# Fitting a helical minibinder to ribosomal protein L7ae

How does a small helical protein hold on to a surface that is both greasy and charged? The target is the 50S ribosomal protein L7ae from Tumebacillus. At this site, leucines, alanines and a phenylalanine lie among arginines, so a binder has to cover nonpolar surface while accommodating the charges beside it.

Target sequence: MNDGRIYNLLGLAMRAGALTAGNDACMSSVRSGKAALAVIASDTGGNAKKKYADKCKHYGVPLVELGTKDSLGHAVGKAQNAILVLTDRGFAHRILQLTGENIGGEAH

Starting binder, 79 residues: HHNLSKEERRAAKRTIRRQARRSIRLLEKLGPNGDPEDRSLLEEFLPSLQRQLAELRAMGGEADDAADDAADAAADADQ

A model of the two together, with the target as the first chain:
């Protein structure tokens, strides 16, 4: 449920324009204060992960590691995509909650 | 928070207007039987866009807004 819902929300955010994709646009959003949440694919190279972790920490942007380049790309209508940025706090907050629920797990 | 050029403000206003139109169309497609959380997220996104637009308009002048509105209406008609 939560994983599938996260991908559905990424797609909805993309269609609404509340999400940007691609390295240059995402980095620009992080630096300018427009980024509410950054999402990076688990199979992204280590140098790129460190770059985004450092920048997101510097600019105070939450960063979550989720899925693969293939699954993130599919969610937003692309073949592959390593990095996404949510630019709306509402979408970002809900997606971040869902990633935390996955970690907090099923109560049963 | 840096000062935006007139061109940057105009581009940002165009983007916000497009986001609002997309969100309204998505709400229409959802209809009364659509996922209520999807509806809530889109309904909260719209006022956040209106606040951003108001901030950009406050930075610019009166004449800039009139020209931008006309250009955006023309671009929107091509959709």
């Amino acid at each position: 449920m939560n994983d599938g819902r996260i991908y559905n929300l990424l797609g909805l955010a993309m269609r609404a324009g509340a999400l940007t994709a691609g390295n240059d646009a995402c980095m620009s959003s992080v630096r300018s204060g427009k980024a509410a949440l950054a999402v990076i694919a688990s199979d992204t190279g280590g140098n790129a992960k460190k770059k985004y972790a450092d920048k997101c920490k510097h600019y105070g942007v939450p960063l979550v590691e989720l899925g693969t380049k293939d699954s993130l790309g599919h969610a937003v209508g692309k073949a592959q995509n390593a990095i996404l940025v949510l630019t709306d706090r509402g979408f970002a907050h809900r997606i971040l909650q869902l990633t935390g629920e996955n970690i907090g797990g099923e109560a049963h | 928070h840096h000062n935006l050029s007139k061109e940057e403000r105009r581009a940002a206003k165009r983007t916000i207007r497009r986001q609002a139109r997309r969100s309204i169309r998505l709400l229409e497609k959802l209809g009364p039987n659509g996922d209520p959380e999807d509806r809530s997220l889109l309904e909260e996104f719209l006022p956040s866009l209106q606040r951003q637009l108001a901030e950009l308009r406050a930075m610019g002048g009166e004449a800039d807004d009139a020209a931008d509105d006309a250009a955006d209406a023309a671009a929107d008609a091509d959709q």

The structures and outcomes here all come from computation, so they are plausible predictions that no experiment has checked. Each step mutates the best design so far, called the reference, and is compared with it.

## L26E

Binder L26, in helix 1, rests against target L12, R15 and A16. Is L26E a good idea or a bad idea for binding?

Result: Neither, really. Predicted binding holds steady, and the starting design remains the reference. Glutamate keeps those contacts and forms a salt bridge with R15, but binder K29 now lies near that same arginine. Repulsion between these positive charges may offset the gain.

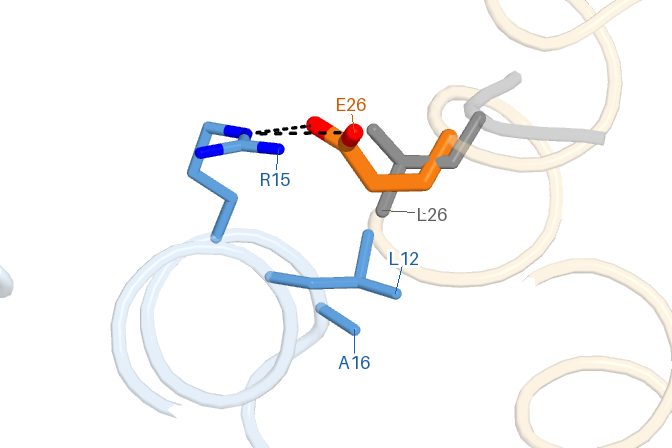
L26E beside target L12, R15 and A16, with the old side chain in gray, the new one in orange and target residues in blue. In every panel, a dashed line is a polar contact in that particular model; the text follows the consensus of the predictions, so the two can differ.

## D38S

Binder D38, in helix 2, forms a salt bridge with target R5 and lies against L12. Would D38S make the binder better?

Result: Probably, yes, and it becomes the reference. Serine only grazes L9 and L12, and binder D35 also loses its salt bridge to R5. However, binder E37 and L41 now reach target L9, and L41 meets R94. Removing a carboxylate from beside the leucines may let the helix settle more comfortably.

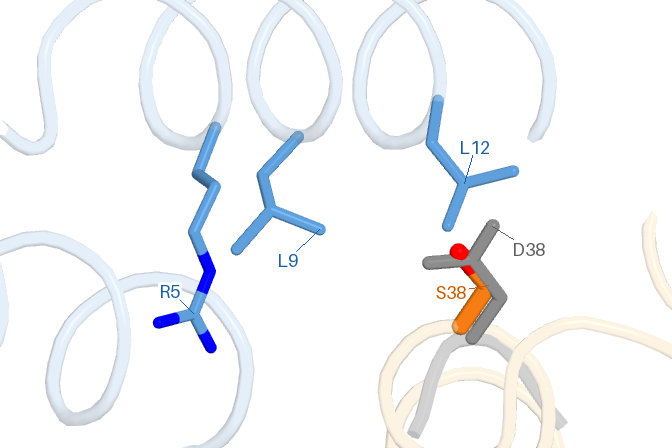
D38S with target R5, L9 and L12.

## Q19V and L41V

Binder Q19, in helix 1, touches target G17 and hydrogen-bonds to its backbone. Binder L41, in helix 2, contacts L9, F91 and R94. After Q19V and L41V, does predicted binding go down?

Result: Yes, sharply, and both are dropped. The model finds no reliable placement for the binder. Valine cannot make glutamine's hydrogen bond and has less reach than leucine, so either mutation could be responsible.

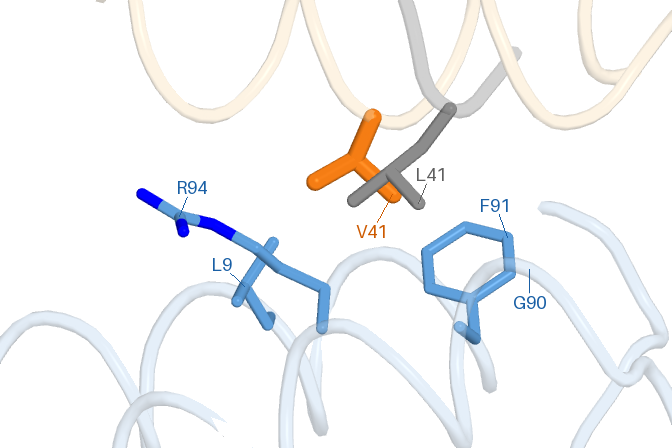
L41V with target L9, G90, F91 and R94.

## L41M and E43Y

Binder L41 contacts target L9, F91 and R94, while E43, also in helix 2, has no lasting target contact. How should the variant with L41M and E43Y rank against the reference?

Result: Above it in predicted binding, so both are carried forward. Methionine lies across G90, F91 and R94, and tyrosine stays clear of the target. Binder S38 gains a hydrogen bond to N8, while E37 fits less closely against R94. Flexible methionine may suit this patch, but neither mutation can be credited alone.

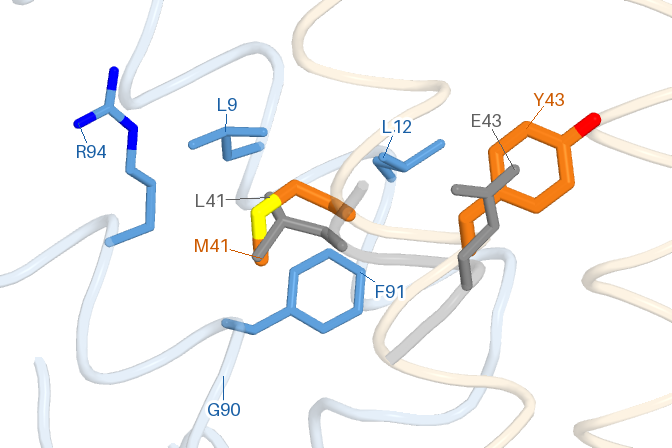
L41M and E43Y with target L9, L12, G90, F91 and R94.

## L26I and L42F

Binder L26 now contacts target R15 and A16, and binder L42, in helix 2, rests on L12. Are L26I and L42F a good idea or a bad idea?

Result: A bad idea; predicted binding drops steeply, and neither is kept. Isoleucine retains the R15 and A16 contacts, but phenylalanine finds no stable partner. Binder E37 also leaves L9, and F45 leaves A16. The ring may fit poorly at 42, though isoleucine could share the blame.

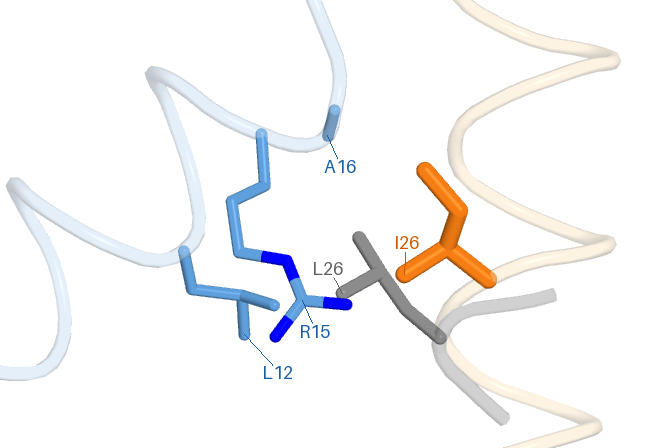
L26I with target L12, R15 and A16.

## L42M and F45V

Binder L42 touches target L12, and F45, in helix 2, covers A16, A18, D88 and F91. Would L42M with F45V improve the binder?

Result: Probably not; it looks worse, and the reference stands. Methionine reaches L12 and F91, but valine keeps only D88 and F91. Binder Q19 trades G17 for A18 and a hydrogen bond to D88, while M41 replaces E37 against L9. Uncovering the alanines is a plausible cost, though the mutations are not separated.

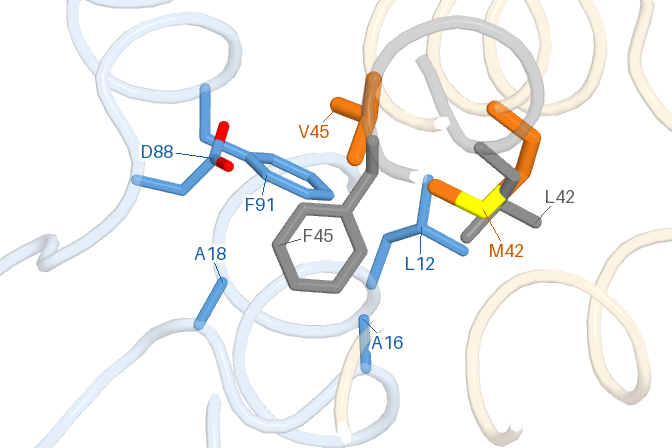
F45V and L42M with target L12, A16, A18, D88 and F91.

## E44M

Binder E44, in helix 2, makes no consistent contact with the target. After E44M, does predicted binding fall?

Result: No, it stays level, and the mutation is not kept. Methionine reaches target G90, but touching a glycine at the rim probably buries too little surface to matter.

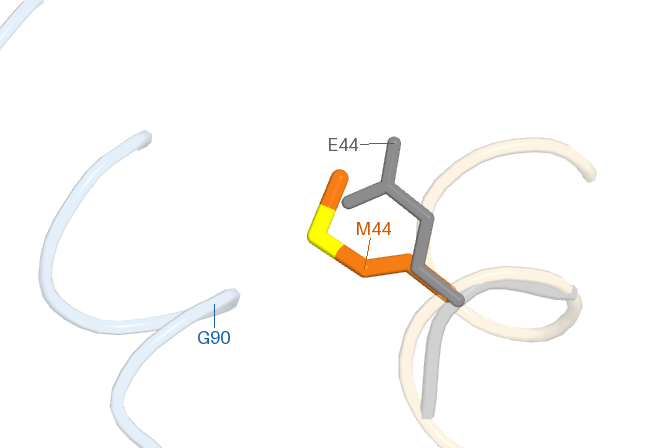
E44M with target G90.

## A11R

Binder A11, in helix 1, has no regular partner on the target. Where should A11R rank against the reference?

Result: Level with it in predicted binding, so alanine stays. Arginine finds no partner either, and its charge is presumably too distant to count.

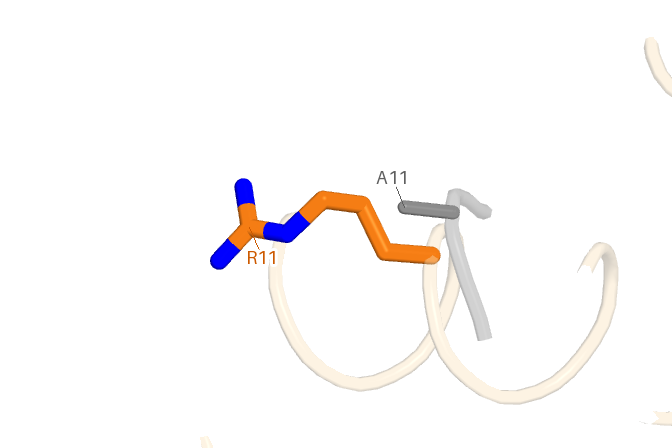
A11R, with no target residue near enough to draw.

## E7A

Binder E7, early in helix 1, lies away from the interface. Is E7A a good idea or a bad idea?

Result: Neither. Predicted binding holds steady, and the reference is unchanged. Alanine is also out of contact, so this charge seems dispensable.

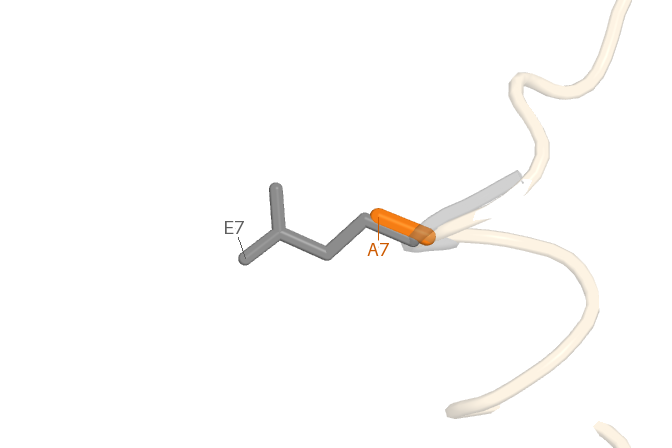
E7A, with no target residue within drawing range.

## M41L and P47R

Binder M41 lies against target G90, F91 and R94, while P47, in helix 2, has no lasting contact. Would M41L with P47R make the binder better?

Result: Probably not; it looks unchanged, and neither is adopted. Leucine contacts L9, F91 and R94, and arginine stays off the target. Binder L26 regains L12, E37 shifts its nonpolar contact from L9 to R94, and S38 loses its hydrogen bond to N8. Both leucine and methionine seem acceptable at 41, a further reason not to credit methionine alone for the earlier gain.

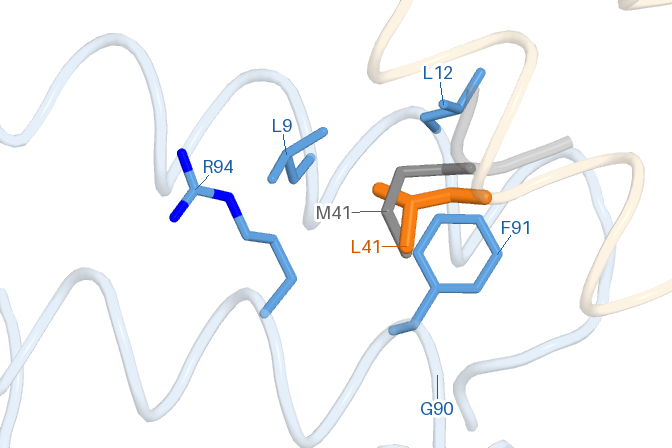
M41L with target L9, L12, G90, F91 and R94.

## M59E

Binder M59, late in helix 2, sits clear of the target. Does M59E lower predicted binding?

Result: No, it stays level, and methionine is retained. Glutamate makes no lasting contact either, which probably explains the indifference.

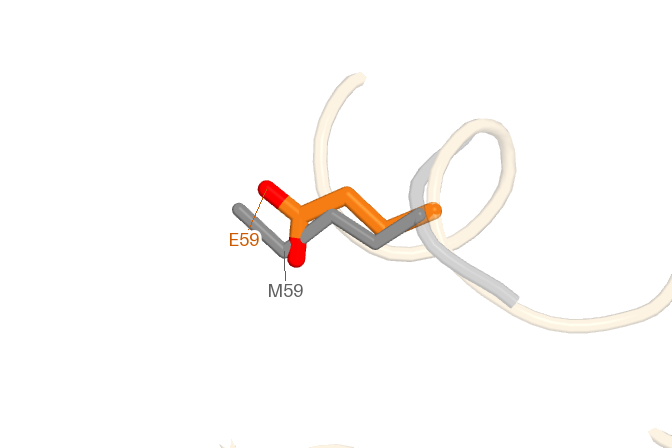
M59E, with no target residue close enough to show.

## S38G

Binder S38 hydrogen-bonds to target N8. How should S38G rank against the reference?

Result: Level in predicted binding, so serine stays. Glycine only brushes L9 and L12, while binder D35 takes up a hydrogen bond to N8 and L26 touches L12. This suggests that serine's advantage over aspartate comes from being small and uncharged more than from its hydroxyl.

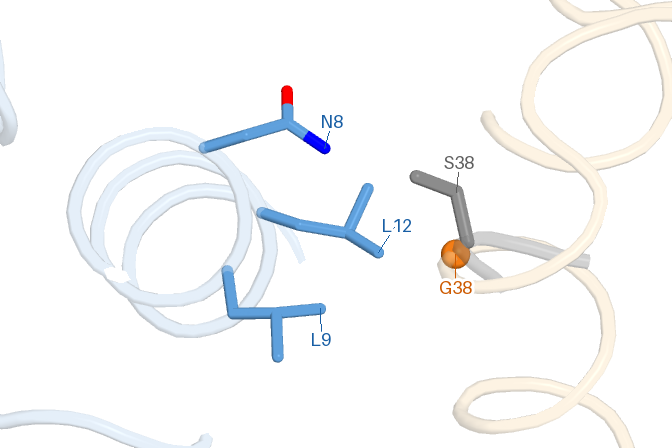
S38G with target N8, L9 and L12.

## R22M and E37D

Binder R22, in helix 1, leans on target A16. Binder E37, in helix 2, forms salt bridges with R5 and R94 and touches L9. Are R22M and E37D a good idea or a bad idea?

Result: Neither, really; predicted binding holds steady, and the pair is set aside. Methionine keeps the A16 contact, while the shorter aspartate retains only the bridge to R5. New contacts may compensate: binder S40 hydrogen-bonds to R94, D35 does so to N8, and M41 touches L9.

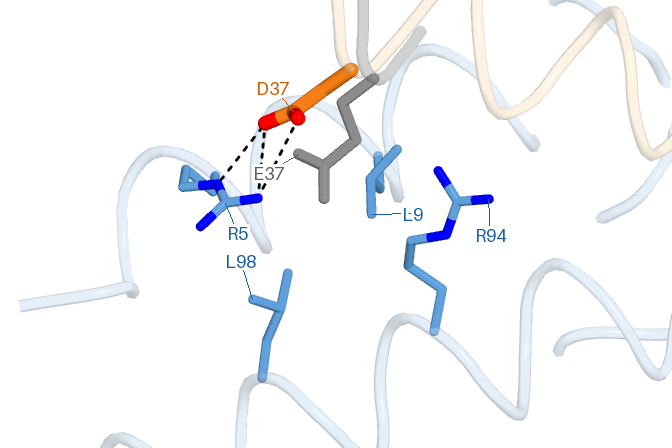
E37D with target R5, L9, R94 and L98.

## L26F

Binder L26 rests against target R15 and A16. Would L26F improve the binder?

Result: Probably not; it looks much worse and is discarded. Phenylalanine touches L12 and R15 but loses A16. Since glutamate is tolerated here in the starting design, the trouble is more likely the ring's bulk than any need for leucine itself.

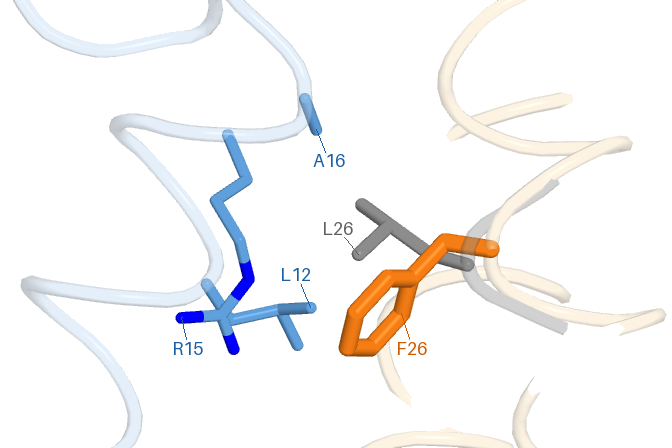
L26F with target L12, R15 and A16.

## F45L

Binder F45 spans target A16, A18, D88 and F91. After F45L, does predicted binding go down?

Result: Yes, a long way, so phenylalanine stays. Leucine touches only D88. It apparently lacks the breadth to cover the alanines and F91 together, in keeping with the loss of coverage seen with valine.

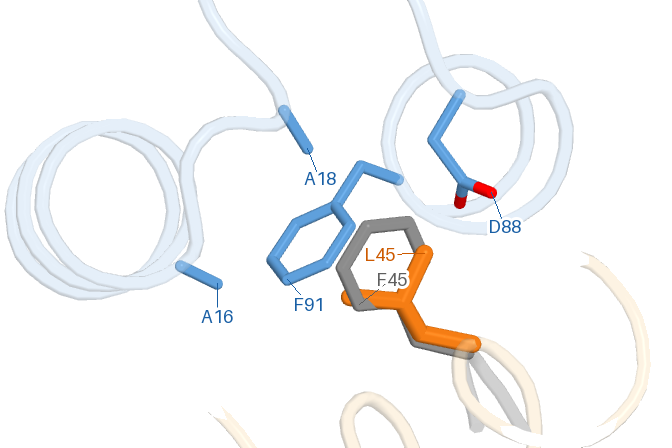
F45L with target A16, A18, D88 and F91.

## L42Y

Binder L42 sits against target L12. Where should L42Y rank against the reference?

Result: Far below it in predicted binding, and it is not kept. Tyrosine hardly meets L12, and the binder adopts a different pose. As with phenylalanine at this position, the likely explanation is that an aromatic ring does not fit leucine's space.

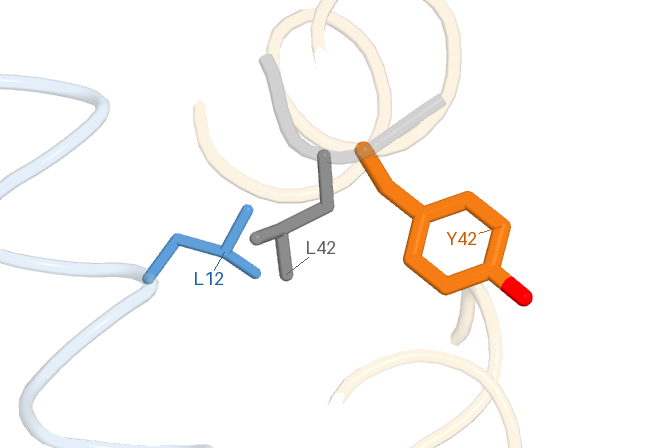
L42Y with target L12, the two designs superimposed.

## S23E and S38K

Binder S23, in helix 1, only skims target A16, and S38 hydrogen-bonds to N8. Are S23E and S38K a good idea or a bad idea?

Result: A bad idea; predicted binding plunges, and both are dropped. No dependable pose emerges. Each mutation puts a long, charged side chain in place of a small one near nonpolar surface, and lysine adds positive charge to an arginine-rich site. Either could be the cause.

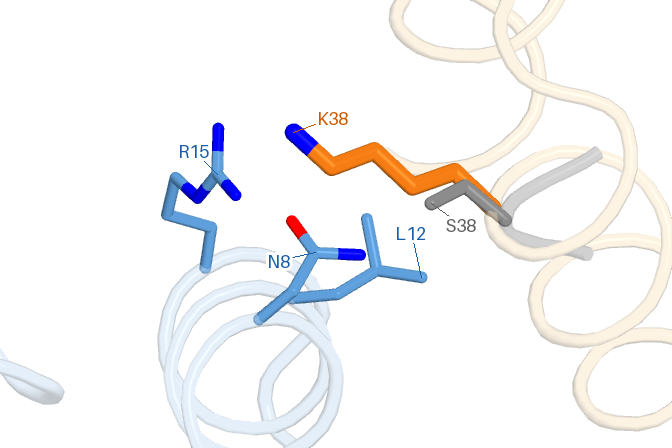
S38K with target N8, L12 and R15, the two designs superimposed.

## R22F

Binder R22 lies against target A16. Would R22F make the binder better?

Result: Probably not; it looks far worse, and arginine stays. Phenylalanine still touches A16, but the pose shifts. That contact alone does not explain the loss. A rigid ring may be awkward where flexible arginine and methionine can adapt.

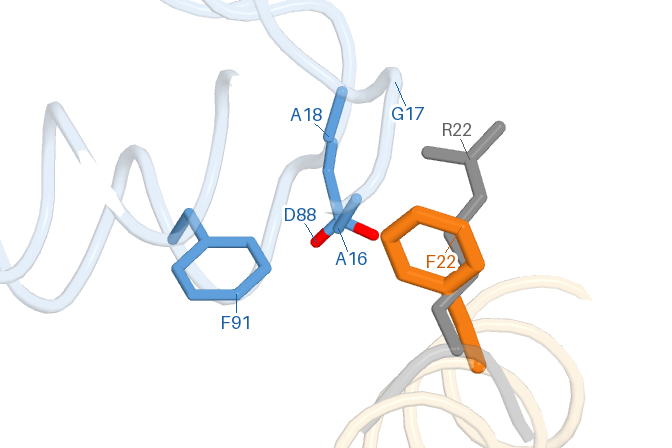
R22F with target A16, G17, A18, D88 and F91, the two designs superimposed.

## The final design

The best design carries D38S, L41M and E43Y. It is predicted to bind better than the starting design, and the model is confident of its interface.

Final sequence: HHNLSKEERRAAKRTIRRQARRSIRLLEKLGPNGDPESRSMLYEFLPSLQRQLAELRAMGGEADDAADDAADAAADADQ

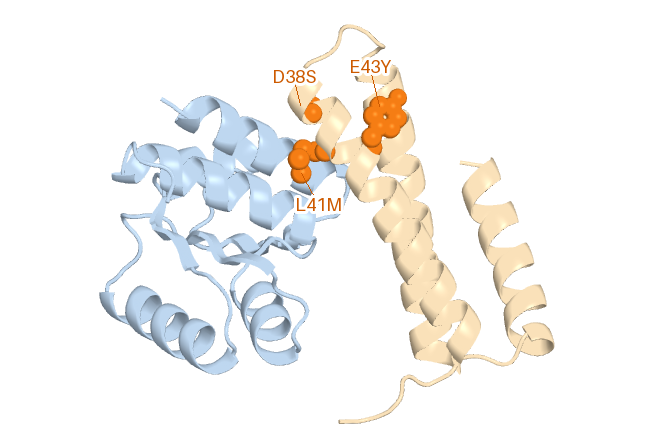
The final complex, with the target in pale blue, the binder in pale orange and side chains that differ from the start as orange spheres.

## What does this target want from a binder?

The predictions favor a closely fitted nonpolar core on binder helix 2. Position 45 does best with phenylalanine, spanning target A16, A18, D88 and F91. Position 42 suits leucine against L12, and position 41 accepts methionine or leucine against F91 and R94. Position 38 favors a small, uncharged residue such as serine or glycine.

On helix 1, the predictions favor non-aromatic side chains of some length: arginine or methionine at 22 against target A16, and leucine or glutamate at 26 beside R15.

Polar contacts border this core. Binder E37 pairs with target R5 and R94, Q19 hydrogen-bonds to the G17 backbone, and S48 hydrogen-bonds to D88, though no step tests any of these positions alone. Salt bridges do not guarantee stronger predicted binding, since gaining one at 26 brings no benefit and giving one up at 38 accompanies an improvement.

The modelled outcomes argue against aromatic rings at 22, 26 and 42, smaller side chains at 45, valines at 19 and 41 together, and long charged residues at 23 and 38 together. Mutations away from the interface, at 7, 11 and 59, make little predicted difference.